# Fitting a nanobody to a mixed surface on omp10

How do you cover a greasy patch that has charged groups scattered around it? That is the problem at this site on omp10, an outer membrane lipoprotein from Rhizobiaceae. Leucines and a phenylalanine share the surface with aspartates, lysines and polar loops. Burying hydrocarbon is generally favorable, but taking water away from a polar group carries a cost.

The target sequence: MKIKTSILLLATAAALSACQSSPGPRPLPTIASAPTVDGTWSDPNGLISTFSAGKFDTRTTDGSNAILASGTYVTQPNGVVEISLFSNLKKTTSRVNCRLAGTSQLNCTADSGTQFSLARRG

The starting nanobody: QVQLQESGGGLVQPGGSLRLSCAASGFTLSDYYMSWVRQAPGEGREWVSSIISSDGSTYYADSVKGRFTIARDNVKNTLYLLMDSLKSDDTAVYYCARISDHPSRSSWGQGTQVTVSS

Predicted structure:
Amino acid sequence: MKIKTSILLLATAAALSACQSSPGPRPLPTIASAPTVDGTWSDPNGLISTFSAGKFDTRTTDGSNAILASGTYVTQPNGVVEISLFSNLKKTTSRVNCRLAGTSQLNCTADSGTQFSLARRG
Amino acid sequence: QVQLQESGGGLVQPGGSLRLSCAASGFTLSDYYMSWVRQAPGEGREWVSSIISSDGSTYYADSVKGRFTIARDNVKNTLYLLMDSLKSDDTAVYYCARISDHPSRSSWGQGTQVTVSS
């Protein structure tokens, strides 16, 4: 990359700029697994959600260890995680659909239309 | 539109009792995990007690178990904390909080001051 001109010097860092280097093709396939929803996730309110072996629950962390929701999930081929959720608060069943954003964020939409995000706990 | 209004705090001597109320508006109490949380001067917030309003299941921090009772009246849409055998360590601002079964919307009241002093 030549830095003498500045497509903005500006651009030096940039587009073209990219540095490295815009290799066209998509990455080679590897054995590295796609990230999964399995694991433990937290929300801003201190609830912890656990996904394991097709089972899901959400608990408090306030010392009560209360289960506020539970259910099952499946991951579709397109990457959507479909959750069948029983609310221990409302005593009703609903559906939540989630998608990973990267490896550490889960973006969800309940069938009510409510949207929320979870962060992978470390 | 969601509002939580705490009341019933005050000054009480050690061994005394108080009943806190939390009037809820803009939502139905019976759909939520409702909590009392307190904050003493210079301290972080401490969870006190919770109830699953739909079925009445209750939870207590060890520091208050046996002395405090959480209750709700789903018809009046009101949460209560009955505090007995009060100690100076119970001095704090007490908040009620609404917790959903998914993470979108915790709501908190403005708090009510409880002071236990001889």

All structures and effects on binding here are computed predictions, not laboratory measurements. Numbering is sequential along each chain and follows no antibody scheme. Each substitution is made in the working design, meaning the best nanobody so far, whose binding loops are CDR1, CDR2 and CDR3.

## 1. D101K

Asp101 in CDR3 lies against the target's Leu68 and Leu89, hydrogen-bonds to its Ser87 and forms a salt bridge with its Lys90. D101K is predicted to be a far worse binder than the start. It cannot be placed reliably on the target, but charge reversal is a likely cause, since it would set lysine beside lysine.

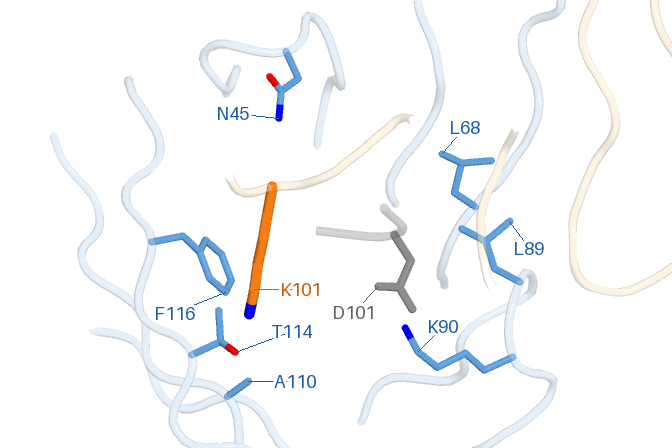
D101K laid onto the earlier pose, with the old side chain gray, the new one orange and target residues, including Leu68, Leu89 and Lys90, blue. Here and below, any dashes link polar atoms that lie close in one sampled model; only those that persist from model to model count as bonds in the text.

## 2. I52F + H102L

Ile52 in CDR2 touches the target's Leu89, and His102 in CDR3 meets its Phe116. Set against the working design, this pair has far inferior predicted binding. No trustworthy complex emerges. Phenylalanine may be too bulky, though the two effects cannot be separated.

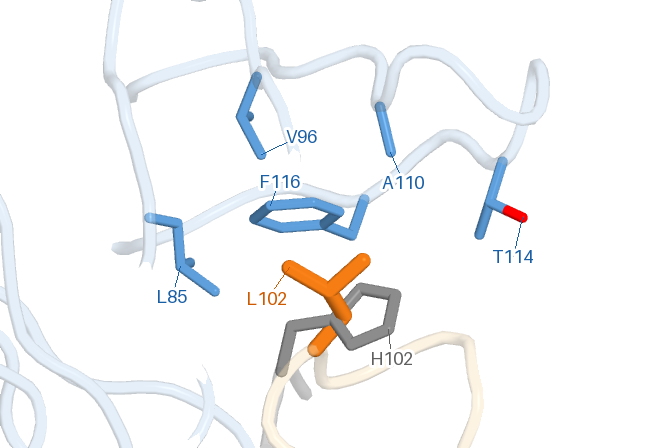
H102L near the target's Ala110, Thr114 and Phe116.

## 3. I52V + R105T

Here Ile52, next to the target's Leu89, is shortened, while CDR3 gives up Arg105, which grazes the target's Asn45. Predicted affinity drops sharply. The binding geometry is uncertain, and either the smaller side chain or the lost charge could be responsible.

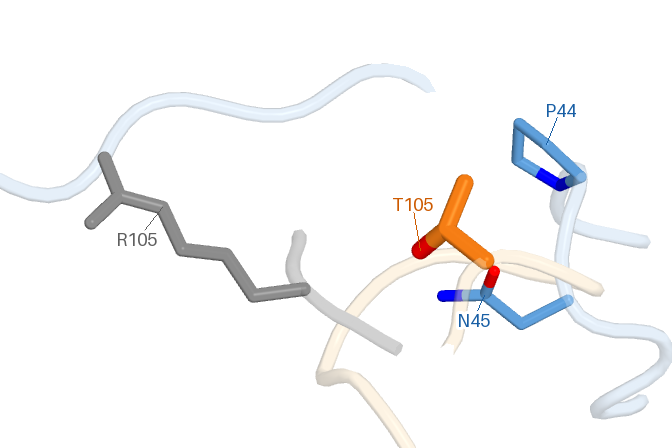
R105T laid onto the earlier pose, beside the target's Pro44 and Asn45.

## 4. S35K

Ser35 in CDR1 only just reaches the target's Asp62. S35K is probably a better binder, according to the prediction, and becomes the working design.

Lys35 forms a salt bridge with that aspartate, while the binder's Trp47 loses its hydrogen bond to it. A long, positive side chain appears to suit the carboxylate well enough to justify the trade.

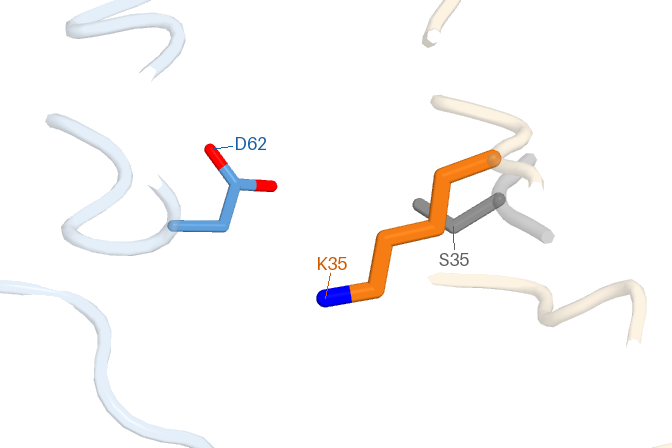
S35K and the target's Asp62.

## 5. I99R + H102L

In CDR3, Ile99 rests on the target's Leu47 and His102 on its Phe116. Together the substitutions are predicted to strengthen binding, and both are carried forward.

Arg99 hydrogen-bonds to the backbone of the target's Asn45 and lies along its Asn45, Leu47 and Leu68. Leu102 keeps the phenylalanine contact, while the binder's Ser106 loses a hydrogen bond to that asparagine. Arginine plausibly fits because it offers both a hydrocarbon stem and a polar tip, but neither substitution can take sole credit.

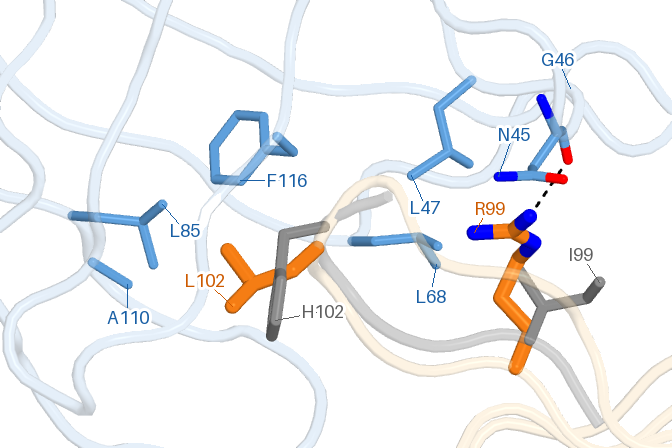
I99R + H102L with the target's Asn45, Leu47, Leu68 and Phe116.

## 6. Y33P + Y59W

Tyr33 in CDR1 contacts the target's Thr60, Leu68 and Leu89 and hydrogen-bonds to its Asp62 and Ser64. Tyr59 in CDR2 covers the target's Ser64 and Ala66. This design is modelled as a far worse binder than the working design. It has no dependable placement. Proline cannot supply tyrosine's ring or hydroxyl, a plausible cause, although the larger tryptophan may contribute.

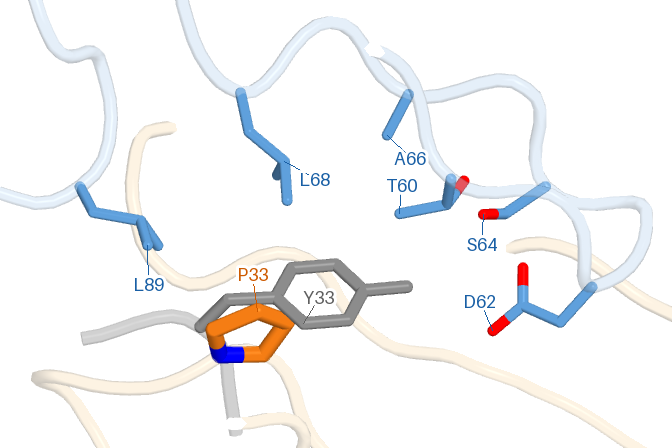
Y33P among the target's Thr60, Asp62, Ser64, Leu68 and Leu89.

## 7. S54D + D101P

Ser54 in CDR2 hydrogen-bonds to the backbone of the target's Leu89, and the binder's Asp101 engages the target's Leu68, Ser87, Leu89 and Lys90. Compared with the working design, computed binding is greatly inferior. The complex is too uncertain to read. Proline removes a charge and constrains the loop, while aspartate lacks serine's hydrogen-bond donor, so either might hurt.

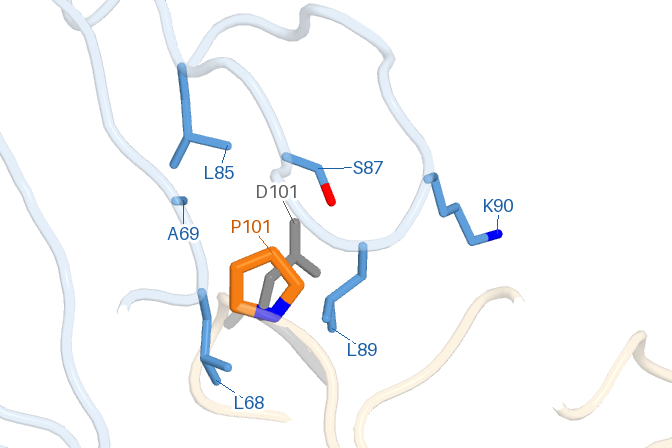
D101P near the target's Leu68, Ser87, Leu89 and Lys90.

## 8. Y59P

The binder's Tyr59, lying over the target's Ser64 and Ala66, now changes alone. Predicted affinity falls steeply.

Pro59 keeps only the serine contact. Elsewhere, the binder's Ile52 and Ser54 lose their hold on the target's Leu89, as Asp31 in CDR1 does on the target's Lys90, despite new contacts with its Ser87 and Asn88. This suggests that proline disturbs the wider fit as well as removing a ring.

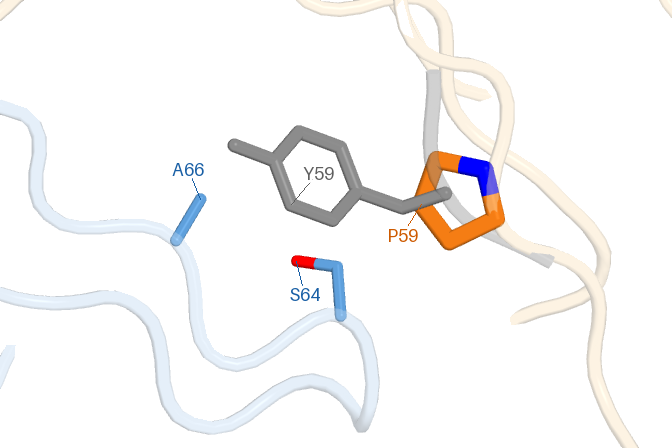
Y59P beside the target's Ser64 and Ala66.

## 9. Y33F + Y59A

The binder's Tyr33, hydrogen-bonded to the target's Asp62 and Ser64, loses its hydroxyl, and its Tyr59 loses the ring over the target's Ser64 and Ala66. The prediction points to a much poorer binder.

Phe33 retains its packing and adds the target's Ala66, but the hydrogen bonds are gone. Ala59 reaches only the serine, and the binder's Arg99 and Asp101 slip off the target's Leu68. Either substitution could account for the decline.

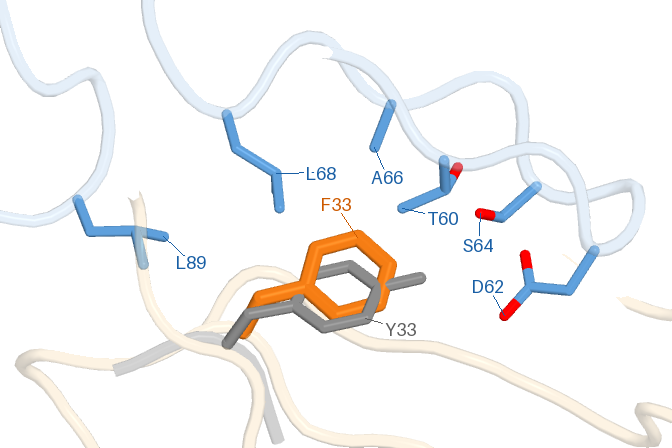
Y33F with the target's Thr60, Asp62, Ser64, Ala66, Leu68 and Leu89.

## 10. S106I

Ser106 in CDR3 has no lasting contact with the target in the working design. S106I is predicted to improve binding and is kept. Ile106 merely brushes the target's Asn45, and the binder's Arg99 stops packing against that residue, so the contacts do not explain the gain.

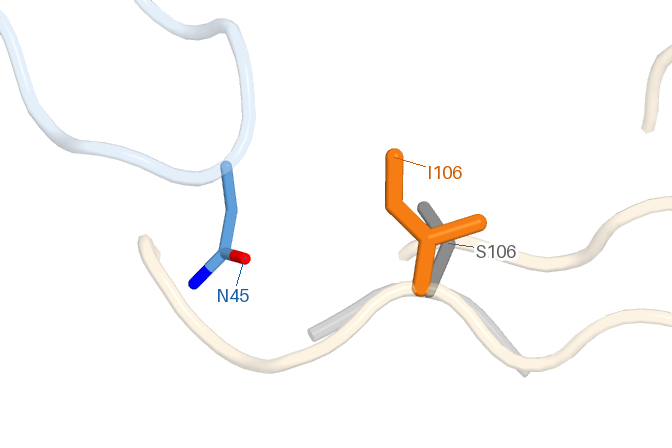
S106I beside the target's Asn45.

## 11. Y59R

Arginine replaces the binder's Tyr59 over the target's Ser64 and Ala66. The result is expected to bind less well than the working design. Yet Arg59 keeps those contacts and adds hydrogen bonds to the backbone of the target's Ser64 and Asn65. Perhaps these bonds, made in competition with water, cannot repay swapping a rigid ring for a flexible chain.

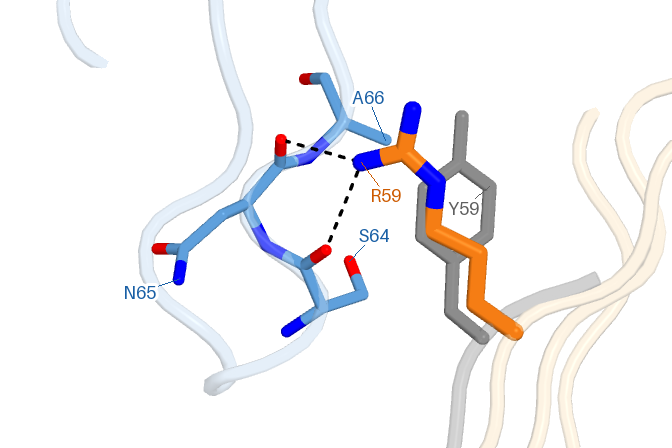
Y59R with the target's Ser64, Asn65 and Ala66.

## 12. D31S + S104Y

Asp31 in CDR1 leans on the target's Lys90, and Ser104 in CDR3 makes a backbone hydrogen bond to its Asn45. Predicted binding is about level with the working design, which stays in place.

Ser31 makes only glancing contact. Tyr104 keeps the backbone bond and meets the target's Thr114, which the binder's Leu102 no longer touches. These small changes may offset one another.

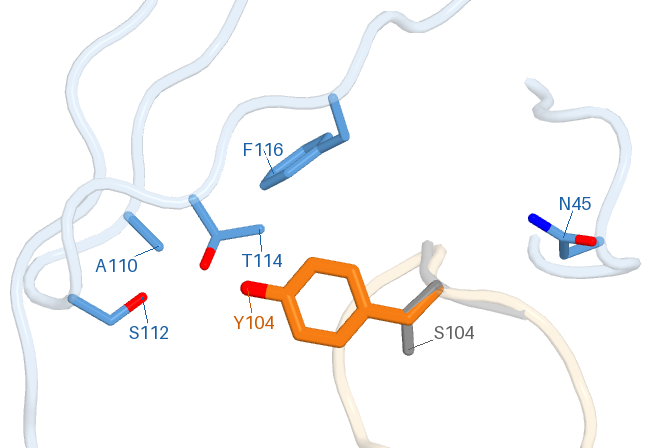
S104Y near the target's Asn45, Thr114 and Phe116.

## 13. Y32I + S104N

Tyr32 in CDR1 skims the target's Leu89, while the binder's Ser104 has its backbone bond to the target's Asn45. Computed affinity goes down.

Ile32 remains at the fringe, Asn104 lacks the backbone bond, and the binder's Arg99 leaves the target's Leu68. Those losses may outweigh a new bond from Ser54 in CDR2 to the backbone of the target's Asn88, though neither substitution is tested alone.

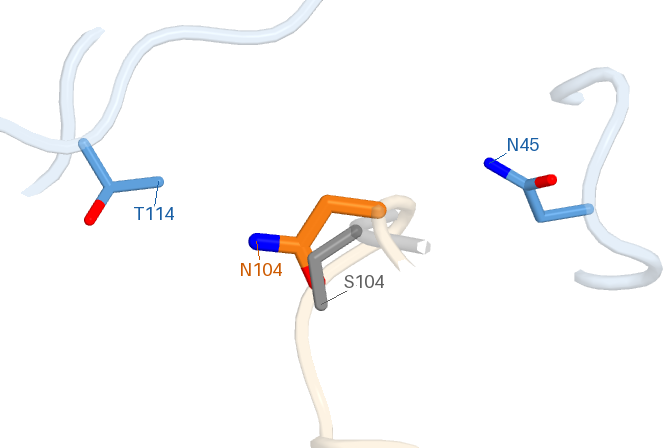
S104N with the target's Asn45 and Thr114.

## 14. D31L

The binder's Asp31, against the target's Lys90, becomes hydrophobic. The prediction suggests a neutral change, and the working design keeps aspartate. Leu31 only grazes the target's Leu89 and Lys90, as serine does in design 12, so the original contact probably contributes little.

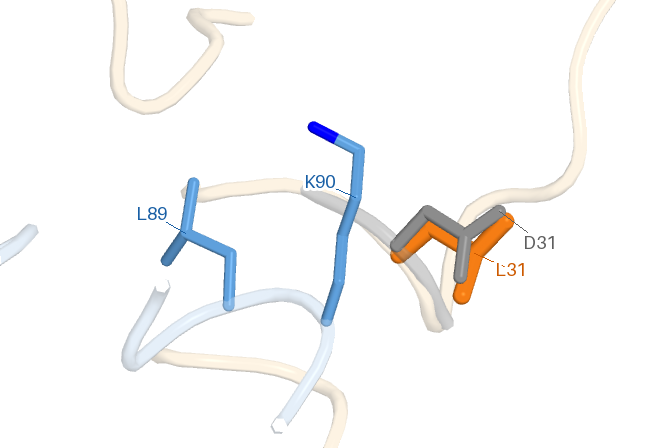
D31L beside the target's Leu89 and Lys90.

## 15. Y59L + D101I

Aliphatic side chains replace the binder's Tyr59, over the target's Ser64 and Ala66, and its Asp101, bonded to the target's Ser87 and Lys90. The pair is predicted to weaken binding greatly.

Leu59 hardly reaches its neighbors. Ile101 nestles among the target's Leu68, Ala69, Ser87 and Leu89 but makes neither polar interaction, and the binder's Ile52 and Ser54 let go of the target's Leu89. Added hydrocarbon seems a poor exchange, although the blame cannot be divided.

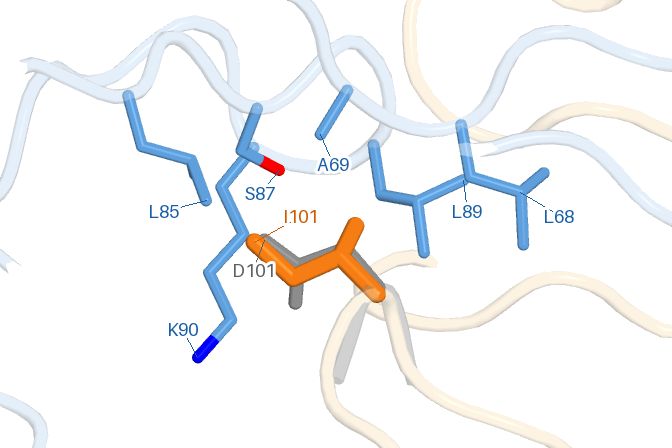
D101I among the target's Leu68, Ala69, Ser87, Leu89 and Lys90.

## 16. P103L

Pro103 in CDR3 sits against the target's Asp43, Leu47, Phe116 and Leu118. P103L is modelled as a worse binder than the working design.

Of those partners Leu103 keeps only the phenylalanine, though it makes a backbone hydrogen bond to the target's Asn45. The binder's Asp101 loses its salt bridge, and neighboring Leu102 leaves the target's Thr114 and Phe116. Proline's rigidity probably holds this stretch of loop in position.

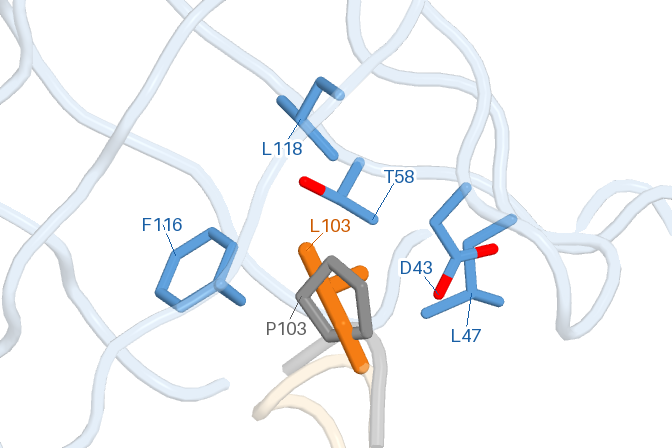
P103L with the target's Asp43, Leu47, Phe116 and Leu118.

## 17. Y32F

The binder's Tyr32, in faint contact with the target's Leu89, loses its hydroxyl. Predicted binding is essentially indistinguishable from that of the working design, which is retained. Phe32 touches the leucine just as lightly, suggesting that the hydroxyl does little here.

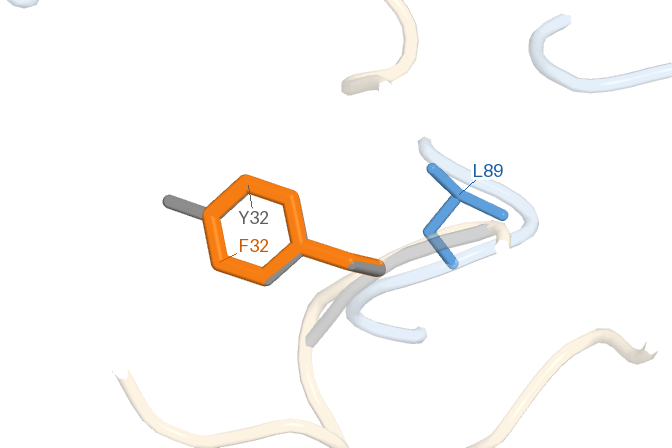
Y32F beside the target's Leu89.

## 18. D55W + R99Y

Asp55 in CDR2 forms a salt bridge with the target's Lys91, while Arg99 in CDR3 bonds to the target's Asn45 backbone and contacts its Leu47 and Leu68. Expected affinity is much lower.

Trp55 scarcely meets the lysine, and Tyr99 holds only the target's Leu47. Other contacts shift too, with the binder's Tyr59 leaving the target's Ala66. Both rings displace polar interactions, and either loss could matter.

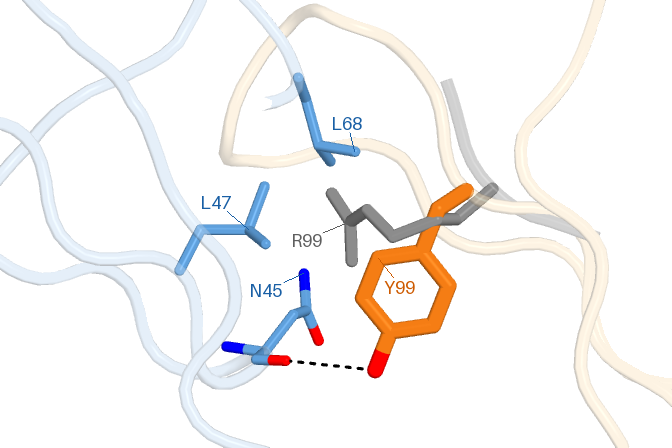
R99Y with the target's Asn45, Leu47 and Leu68.

## 19. I52L

The binder's Ile52, against the target's Leu89, changes to its isomer. By prediction, I52L is probably a worse binder, and it is not kept.

Leu52 maintains the contact, and nearby Ser54 gains others with the target's Asn88 and Lys91. However, the binder's Asp55 loses its salt bridge and its Asp31 leaves the target's Lys90. Moving a branch point seems enough to shift CDR2.

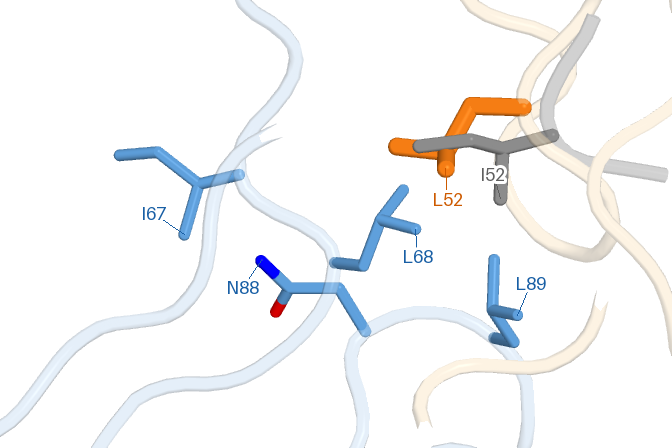
I52L near the target's Ile67, Leu68, Asn88 and Leu89.

## What this target wants

The best design carries S35K + I99R + H102L + S106I. It is predicted to bind far better than the start, with a confidently modelled interface.

Its sequence: QVQLQESGGGLVQPGGSLRLSCAASGFTLSDYYMKWVRQAPGEGREWVSSIISSDGSTYYADSVKGRFTIARDNVKNTLYLLMDSLKSDDTAVYYCARRSDLPSRISWGQGTQVTVSS

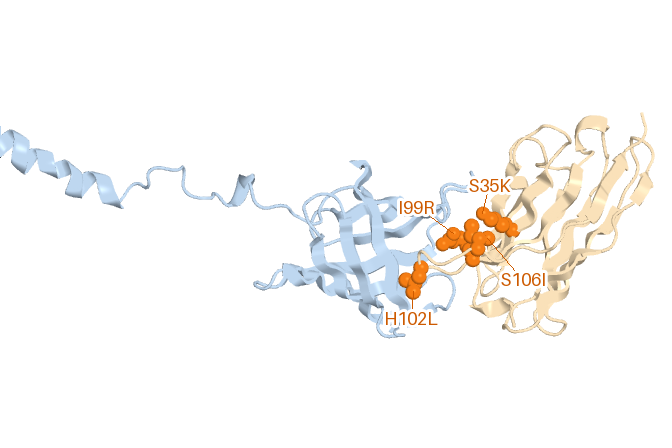
The final complex, with the target pale blue, the binder pale orange and side chains that differ from the start as orange spheres.

The predictions favor a binder that answers the target's charges. Lys35, Asp55 and Asp101 on the nanobody pair with the target's Asp62, Lys91 and Lys90, respectively. Side chains of mixed character also suit the site: the binder's Tyr33 and Arg99 both cover leucine surface while making hydrogen bonds, though the gain with Arg99 is shared with Leu102.

For packing, shape appears to count. The favored binder has Ile52 against the target's Leu89, Tyr59 across its Ser64 and Ala66, and a CDR3 with Leu102 and rigid Pro103 over its Phe116. Binder position 106 prefers isoleucine to serine for unclear reasons, position 31 is tolerant, and position 32 accepts phenylalanine.

The predictions argue against reversing the charge at binder position 101 or replacing the binder's Ile52, Tyr59 or Pro103. Paired substitutions also counsel caution over losing its Tyr33, Ser54 or Asp55, or the backbone bond at position 104. On this surface, the favored designs cover the hydrophobic residues without giving up the polar partners around them.